# A minibinder against an OsmC family peroxiredoxin

The target was an OsmC family peroxiredoxin from Chitinophagaceae, or possibly one domain of it. Its site was a mostly helical surface, where hydrophobic side chains lay among lysines and arginines.

Target sequence: MTKASIATTKYRVQLDNGRHLFGADEPEEKGGQDTAPAPDELLEASLASCTAITLRMYADRKQWNLEQVEVEVNLERVEGKTVFTRNIILKGNLEEEQKERLLQIAKLCPVSKTLSGTIEIKTSINT

Starting minibinder, 78 residues: SEEILRRYKRAYTRLVDNGQYAEANKVAAEFVEESRKVTDPEMRQKYKDLLIEIEYNLLRRGEYEEIRRIEVEIAKLL

Predicted starting complex, target first:
Amino acid sequence: MTKASIATTKYRVQLDNGRHLFGADEPEEKGGQDTAPAPDELLEASLASCTAITLRMYADRKQWNLEQVEVEVNLERVEGKTVFTRNIILKGNLEEEQKERLLQIAKLCPVSKTLSGTIEIKTSINT
Amino acid sequence: SEEILRRYKRAYTRLVDNGQYAEANKVAAEFVEESRKVTDPEMRQKYKDLLIEIEYNLLRRGEYEEIRRIEVEIAKLL
């Protein structure tokens, strides 16, 4: 569970998941102070980090020589849908078949599956 | 054989989504045995996609002995 708290400062948010403190804000062009990632950038970070971790874990379990993974994610909203563009750079002594497998595994990471599925958001206000 | 693949994919995915991992492991083991029977290269390639998904789900749940046995059998087919 993650809690968000914002007071009157535009638009710094304190985020707390019970173990880690981190933040969000908006860029100056949206009236924020750019002190932390914007909410959409946190979505990008979620997919990018999930992809990177998934590939690291899989390569470790297979004992493949994956030295580094770089994942770039860009979010756009076009024609009534959301598009995540994900680019993956694999560094290490890897055969082409291993790279092909890692691409397939990337698509299976939990955040990828969540974003590709049907989403329901249940909302309530508690006073 | 394509219908067999579709039935296993649906059954496995539903069980995993519902957190019914013991039942999902049984379906996985059955699918591994079905996969050994497939000799057509095009159909074997289609079966590999589900085998990769199963392998990944097993790896994420840790190193229990039964899970590792299924994982090893899948690796032989890939």
């Amino acid at each position: 569970m993650t809690k968000a708290s914002i007071a009157t400062t535009k638009y710094r948010v304190q985020l707390d998941n019970g173990r880690h403190l981190f933040g969000a804000d908006e860029p100056e062009e949206k009236g924020g102070q750019d002190t932390a990632p914007a909410p959409d950038e946190l979505l990008e970070a979620s997919l990018a980090s999930c992809t990177a971790i998934t590939l690291r874990m899989y390569a470790d379990r297979k004992q493949w020589n994956l030295e580094q993974v770089e994942v770039e994610v860009n979010l756009e909203r076009v024609e009534g849908k959301t598009v995540f563009t994900r680019n993956i750079i694999l560094k290490g002594n890897l055969e082409e078949e291993q790279k092909e497998r890692l691409l397939q595994i990337a698509k299976l990471c939990p955040v990828s599956k969540t974003l590709s599925g049907t989403i329901e958001i249940k909302t309530s206000i508690n006073t | 054989s394509e219908e067999i693949l579709r039935r296993y994919k649906r059954a496995y995915t539903r069980l995993v989504d519902n957190g019914q991992y013991a039942e999902a492991n049984k379906v996985a083991a059955e699918f591994v045995e079905e996969s050994r029977k497939v000799t057509d290269p095009e159909m074997r390639q289609k079966y590999k996609d589900l085998l990769i998904e199963i392998e990944y789900n097993l790896l994420r749940r840790g190193e229990y002995e039964e899970i590792r046995r299924i994982e090893v059998e899948i690796a032989k087919l890939l």

The structures and binding outcomes described here were all computed, with no experimental measurements behind them. Each variant carried one or two swaps and was compared with the parent sequence, meaning the best design up to that point.

## Helix 4 and its flanking loops

Glu63Gln removed a negative charge from a binder loop residue that only grazed the target's Arg61. With this swap, the binder was predicted to grip the target about the same. Gln63 made no lasting contact, and the binder's Arg68 no longer sat near the like charge of target Arg61. Neither difference appeared to matter much, and the parent sequence stayed as it was.

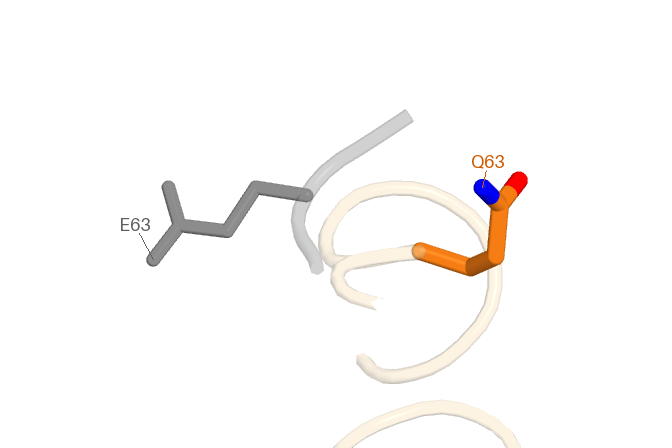
Glu63Gln, with the old binder laid onto the new pose, the old side chain gray and the new one orange; target residues, blue elsewhere, are too distant to be drawn. Throughout, dashed lines are the polar contacts of just the one model drawn; the text follows the consensus of the predictions, so the two can differ.

Ala75Gln and Leu78Gln came together near the binder's C-terminus, where Ala75 had brushed target Lys62 and Leu78 had rested against target Arg101. For this variant, the predicted strength of binding grew. Both glutamines hydrogen-bonded to target Glu97, and the binder's Glu55 and Glu71 gained salt bridges to Arg101. Meanwhile, target Arg61 lost its bridge to Glu71 and its closeness to binder Arg68, and binder Tyr56 lost a hydrogen bond to target Thr54. The new polar network probably outweighed the lost bonds, though neither swap could be credited alone. Both entered the parent sequence.

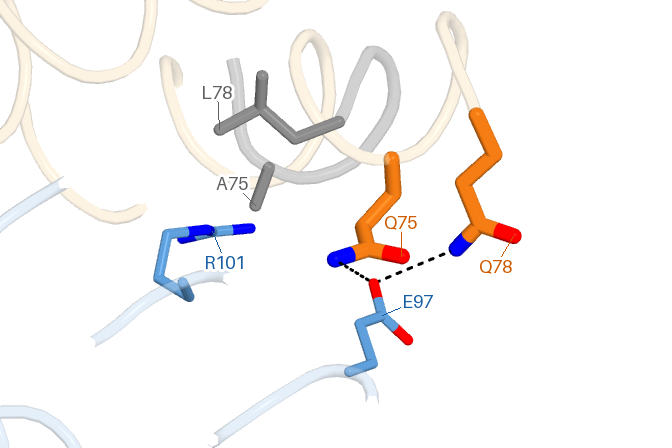
Ala75Gln and Leu78Gln beside target Glu97 and Arg101, with the old binder laid onto the new pose.

Glu71Met replaced the helix 4 glutamate that now formed salt bridges with target Lys62 and Arg101. The modelled interaction between the target and this variant suffered greatly. No reliable bound structure emerged, so new contacts could not be read. Methionine is long but uncharged, and presumably could not stand in for a carboxylate between two positive side chains. The swap was dropped.

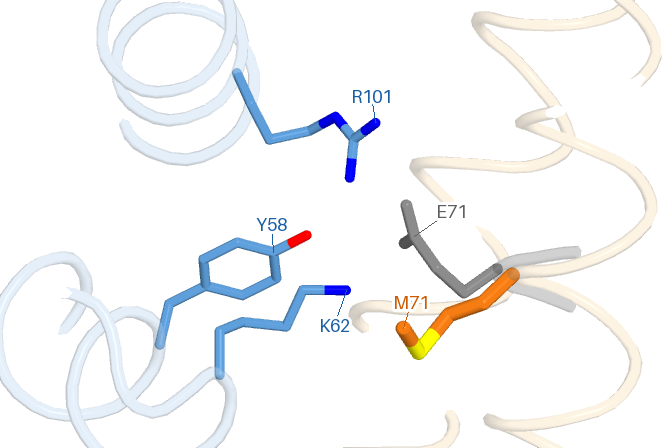
Glu71Met with target Tyr58, Lys62 and Arg101.

Arg14Leu and Glu71Leu changed a helix 1 residue with no stable target contact and the same bridging glutamate. Their effect on predicted binding, judged against the parent sequence, was a reduction. Leu14 likewise found no partner, and Leu71 only skimmed target Lys62. Binder Gln75 lost its hydrogen bond to target Glu97, and binder Lys48 came near the like charge of target Arg101. New packing of binder Ile52 against target Gln104, and of binder Tyr56 against target Met57, apparently did not compensate. The missing salt bridges were the likeliest cause, although the pair did not isolate them, and neither swap was kept.

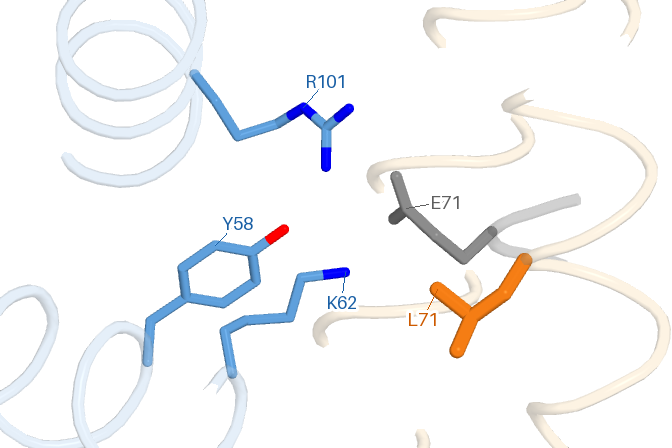
Glu71Leu with target Tyr58, Lys62 and Arg101.

Glu71Val, made alone, put a short, branched side chain in place of the partner of target Lys62 and Arg101. The change seemed to hurt computed binding and was discarded. Val71 scarcely reached Lys62, and the bond from binder Gln75 to target Glu97 again disappeared. The three hydrophobic replacements together suggested that position 71 needed its charge, though the contacts did not explain why methionine fared worst.

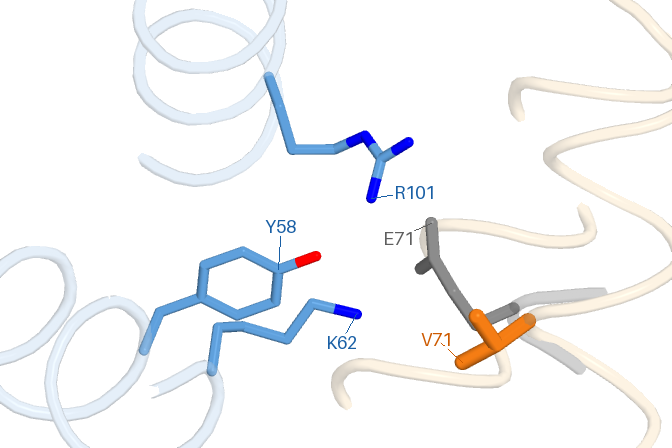
Glu71Val with target Tyr58, Lys62 and Arg101.

## The target-facing side of helix 3

Tyr56Met was combined with Glu71Gln. The binder's tyrosine had lain against target Thr54, Ile105 and Leu108, while its glutamate had paired with target Lys62 and Arg101. With these swaps, the binder was predicted to grip the target far worse, and it could not be placed with confidence. Losing an aromatic ring and a charge together may have weakened two parts of the interface, but their shares could not be separated. The parent sequence was retained.

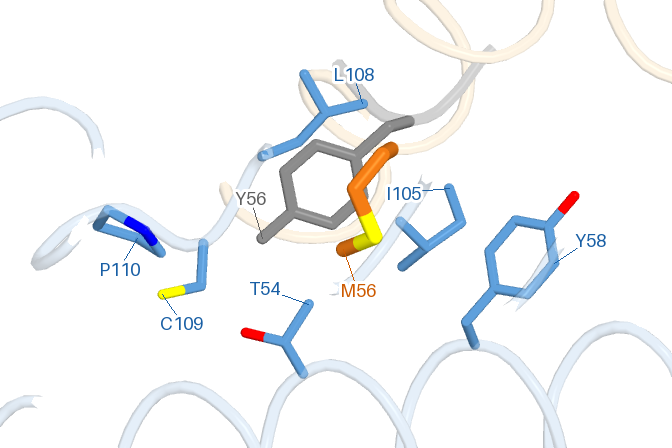
Tyr56Met among target Thr54, Tyr58, Ile105, Leu108, Cys109 and Pro110.

Ile52Gln introduced a polar amide where the binder's isoleucine had leaned on target Arg101. For this variant, the expected strength of binding shrank sharply, and it was set aside. There was no dependable complex to inspect. Arginine has a hydrocarbon stem below its charged tip, and a branched hydrophobic residue plausibly covered that stem better than glutamine could.

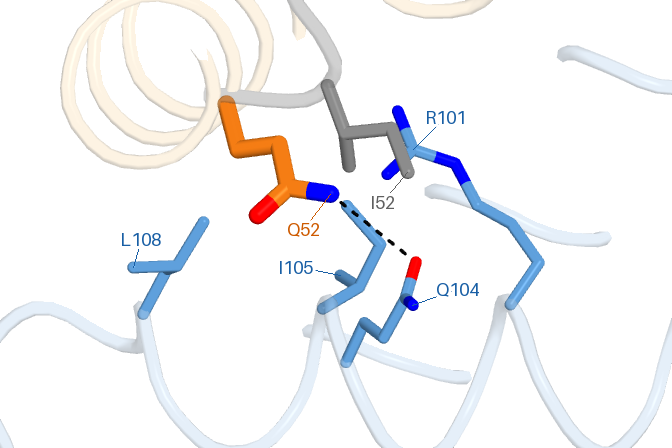
Ile52Gln with target Arg101, Gln104, Ile105 and Leu108.

Asp49Leu replaced a binder aspartate that had hydrogen-bonded to target Gln104 in the starting design but touched it only lightly in the parent sequence. The modelled interaction with the target benefited. Leu49 packed against Gln104, and farther along the helix binder Leu59 gained a backbone hydrogen bond to target Arg61. Leucine probably offered more packing surface while avoiding the cost of drawing a charge out of water. The swap was carried forward.

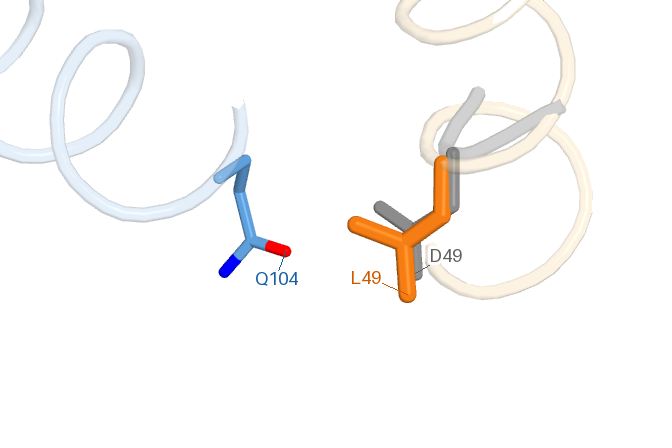
Asp49Leu beside target Gln104.

## The two ends of helix 4

Ile67Ala shortened a binder side chain that had made only glancing contact with target Lys62. Its effect on predicted binding, relative to the parent sequence, was an improvement. Ala67 had no persistent target contact, but binder Arg60 gained a backbone hydrogen bond to target Arg61. Removing bulk may have let the end of helix 3 settle against the target, although the evidence was indirect. Ala67 joined the parent sequence.

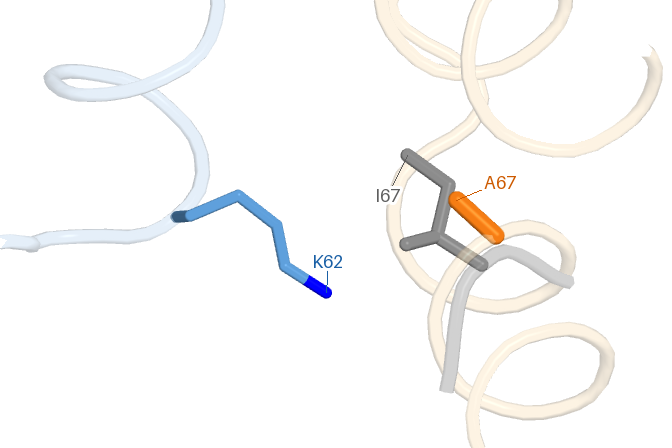
Ile67Ala beside target Lys62.

Gln78Leu restored the binder's original terminal residue, at a point when Gln78 only brushed target Glu97. The change seemed to do nothing to computed binding. Leu78 touched Glu97 just as faintly, suggesting that this position contributed little in the current background. The parent sequence kept its glutamine.

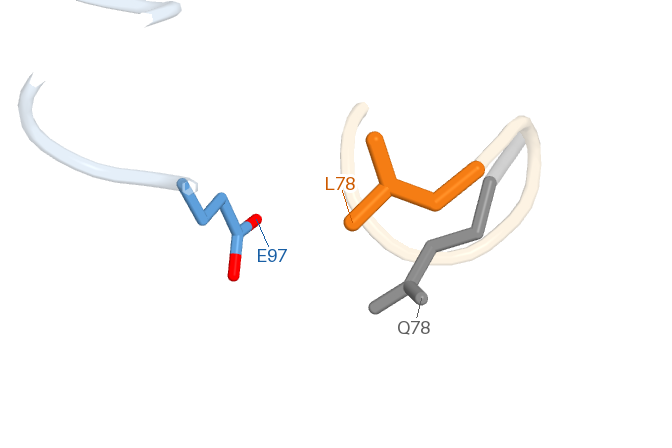
Gln78Leu beside target Glu97.

## Helix 3 and the turn into helix 4

Tyr56Met was now made alone, removing a binder ring that nestled against target Thr54, Met57, Ile105 and Leu108. With this swap, the binder was predicted to grip the target worse. Met56 still reached Ile105 and Leu108 but lost Thr54 and Met57. A narrow, flexible chain apparently covered only part of the patch that the broad ring had spanned, and tyrosine stayed.

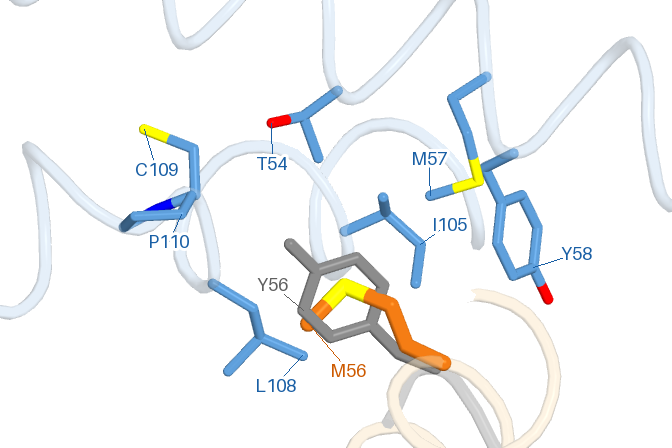
Tyr56Met among target Thr54, Met57, Tyr58, Ile105, Leu108, Cys109 and Pro110.

Leu59Pro and Tyr64Asp altered both sides of the binder's turn. Leu59 had packed against target Tyr58, Arg61 and Lys62 and made a backbone hydrogen bond to Arg61, on which Tyr64 also rested. For this variant, the predicted strength of binding shrank. Pro59 kept only the packing against Arg61, and Asp64 had no stable contact. Binder Glu55 traded its salt bridge with target Arg101 for one with Arg61, and binder Arg60 lost its backbone bond to the target. Reduced packing and proline's tendency to distort helices were both plausible causes. Neither swap was adopted.

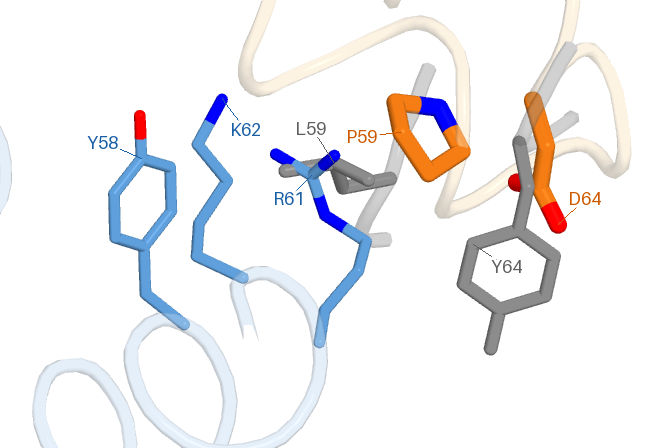
Leu59Pro and Tyr64Asp with target Tyr58, Arg61 and Lys62.

Leu59Trp placed a much larger side chain where the binder's leucine had met target Tyr58, Arg61 and Lys62. The computed interaction between the target and this variant suffered. Trp59 lay against target Met57, Tyr58 and Arg61, but gave up Lys62 and the backbone hydrogen bond. The bridge from binder Glu55 to target Arg101 and the bond from binder Arg60 to Arg61 were again lost. Like proline, tryptophan may have disturbed a fit that suited leucine's shape, and Leu59 remained.

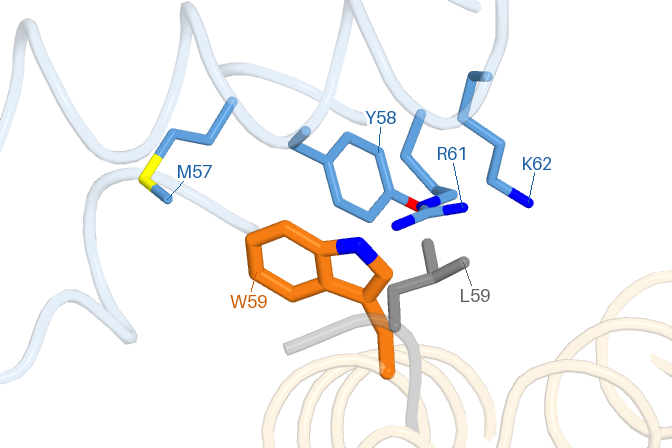
Leu59Trp with target Met57, Tyr58, Arg61 and Lys62.

Gln45Tyr added an aromatic ring early in helix 3, where the glutamine had no regular contact with the target. Judged against the parent sequence, its predicted effect on binding was neutral. Tyr45 just reached target Gln104, probably from too far out to bury useful surface. The swap was not kept.

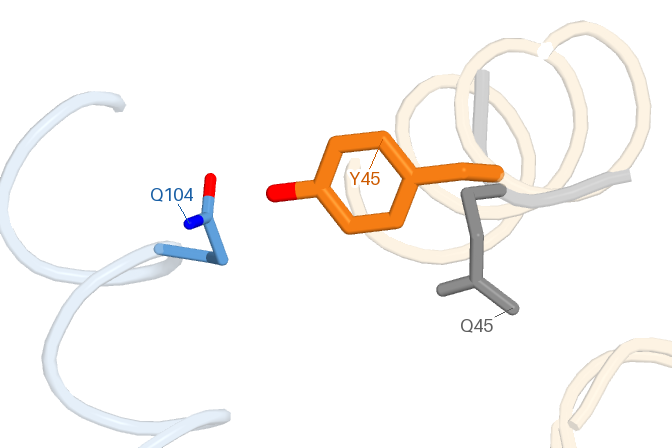
Gln45Tyr beside target Gln104.

Tyr56Ile exchanged the binder ring covering target Thr54, Met57, Ile105 and Leu108 for a compact, branched side chain. The change seemed to hurt predicted binding severely, leaving no trustworthy bound arrangement, and it was rejected. Isoleucine presumably reached even less of the patch than methionine had, implying that hydrophobicity alone was not enough here.

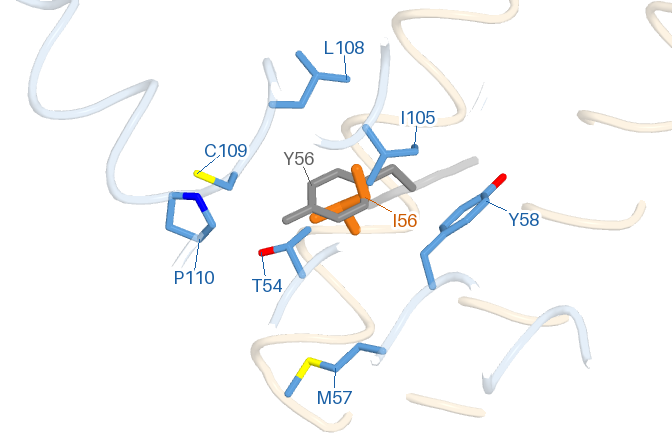
Tyr56Ile among target Thr54, Met57, Tyr58, Ile105, Leu108, Cys109 and Pro110.

Tyr64Glu put a negative charge where the binder's tyrosine had rested on target Arg61. With this swap, the binder was expected to grip the target about the same, so the parent sequence stood. Glu64 only grazed Arg61, forming no salt bridge, and binder Arg60 lost its backbone bond to that residue. Both the ring and that bond thus appeared dispensable. This pointed toward proline as the larger problem in the Leu59Pro and Tyr64Asp pair, and cautioned against explaining Ile67Ala by the Arg60 bond alone.

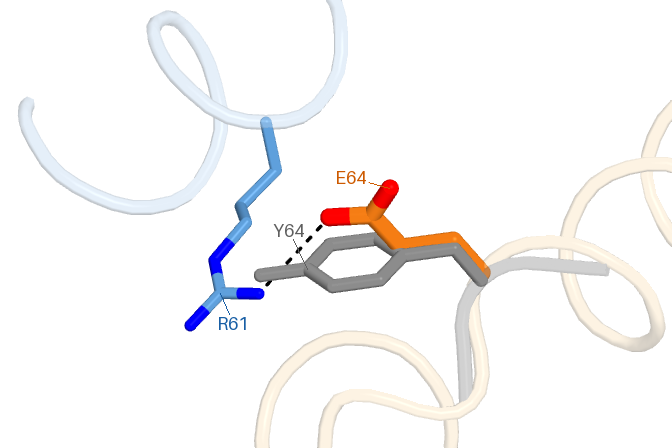
Tyr64Glu beside target Arg61.

## The whole interface

The best design combined Asp49Leu, Ile67Ala, Ala75Gln and Leu78Gln. It was predicted to bind far better than the start, and its interface was modelled with confidence.

Final sequence: SEEILRRYKRAYTRLVDNGQYAEANKVAAEFVEESRKVTDPEMRQKYKLLLIEIEYNLLRRGEYEEARRIEVEIQKLQ

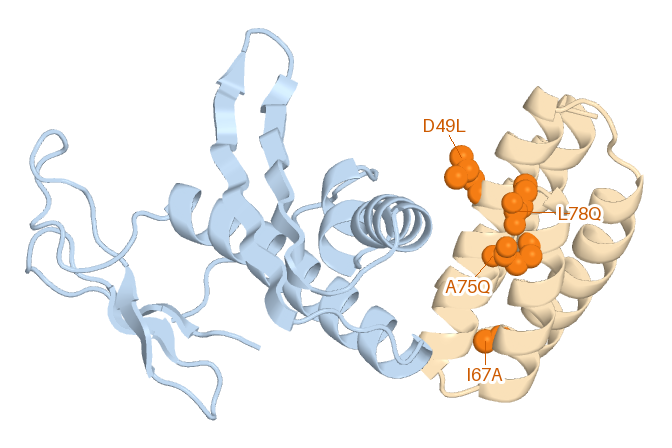
The final complex, with the target pale blue, the binder pale orange and the side chains that differ from the start as orange spheres.

The predictions favored a binder with a hydrophobic stripe along helix 3. Leu49 met target Gln104, Ile52 met target Arg101, and the broad ring of Tyr56 covered target Thr54, Met57, Ile105 and Leu108. The medium-sized Leu59 fitted against target Tyr58, Arg61 and Lys62.

Beside that stripe, they favored complementary polar groups. The binder's acidic Glu55 and Glu71 each bridged target Lys62 and Arg101, and binder Asp17 paired with target Lys113, although only Glu71 was varied among these three. Binder Gln75 supplied a hydrogen bond to target Glu97. A small residue was preferred at binder position 67, while positions 45, 63, 64 and 78 tolerated the single swaps tried.

The predictions argued against removing the binder's charge at 71, making 52 polar, replacing the ring at 56 with a smaller aliphatic chain, or putting tryptophan, and probably proline, at 59.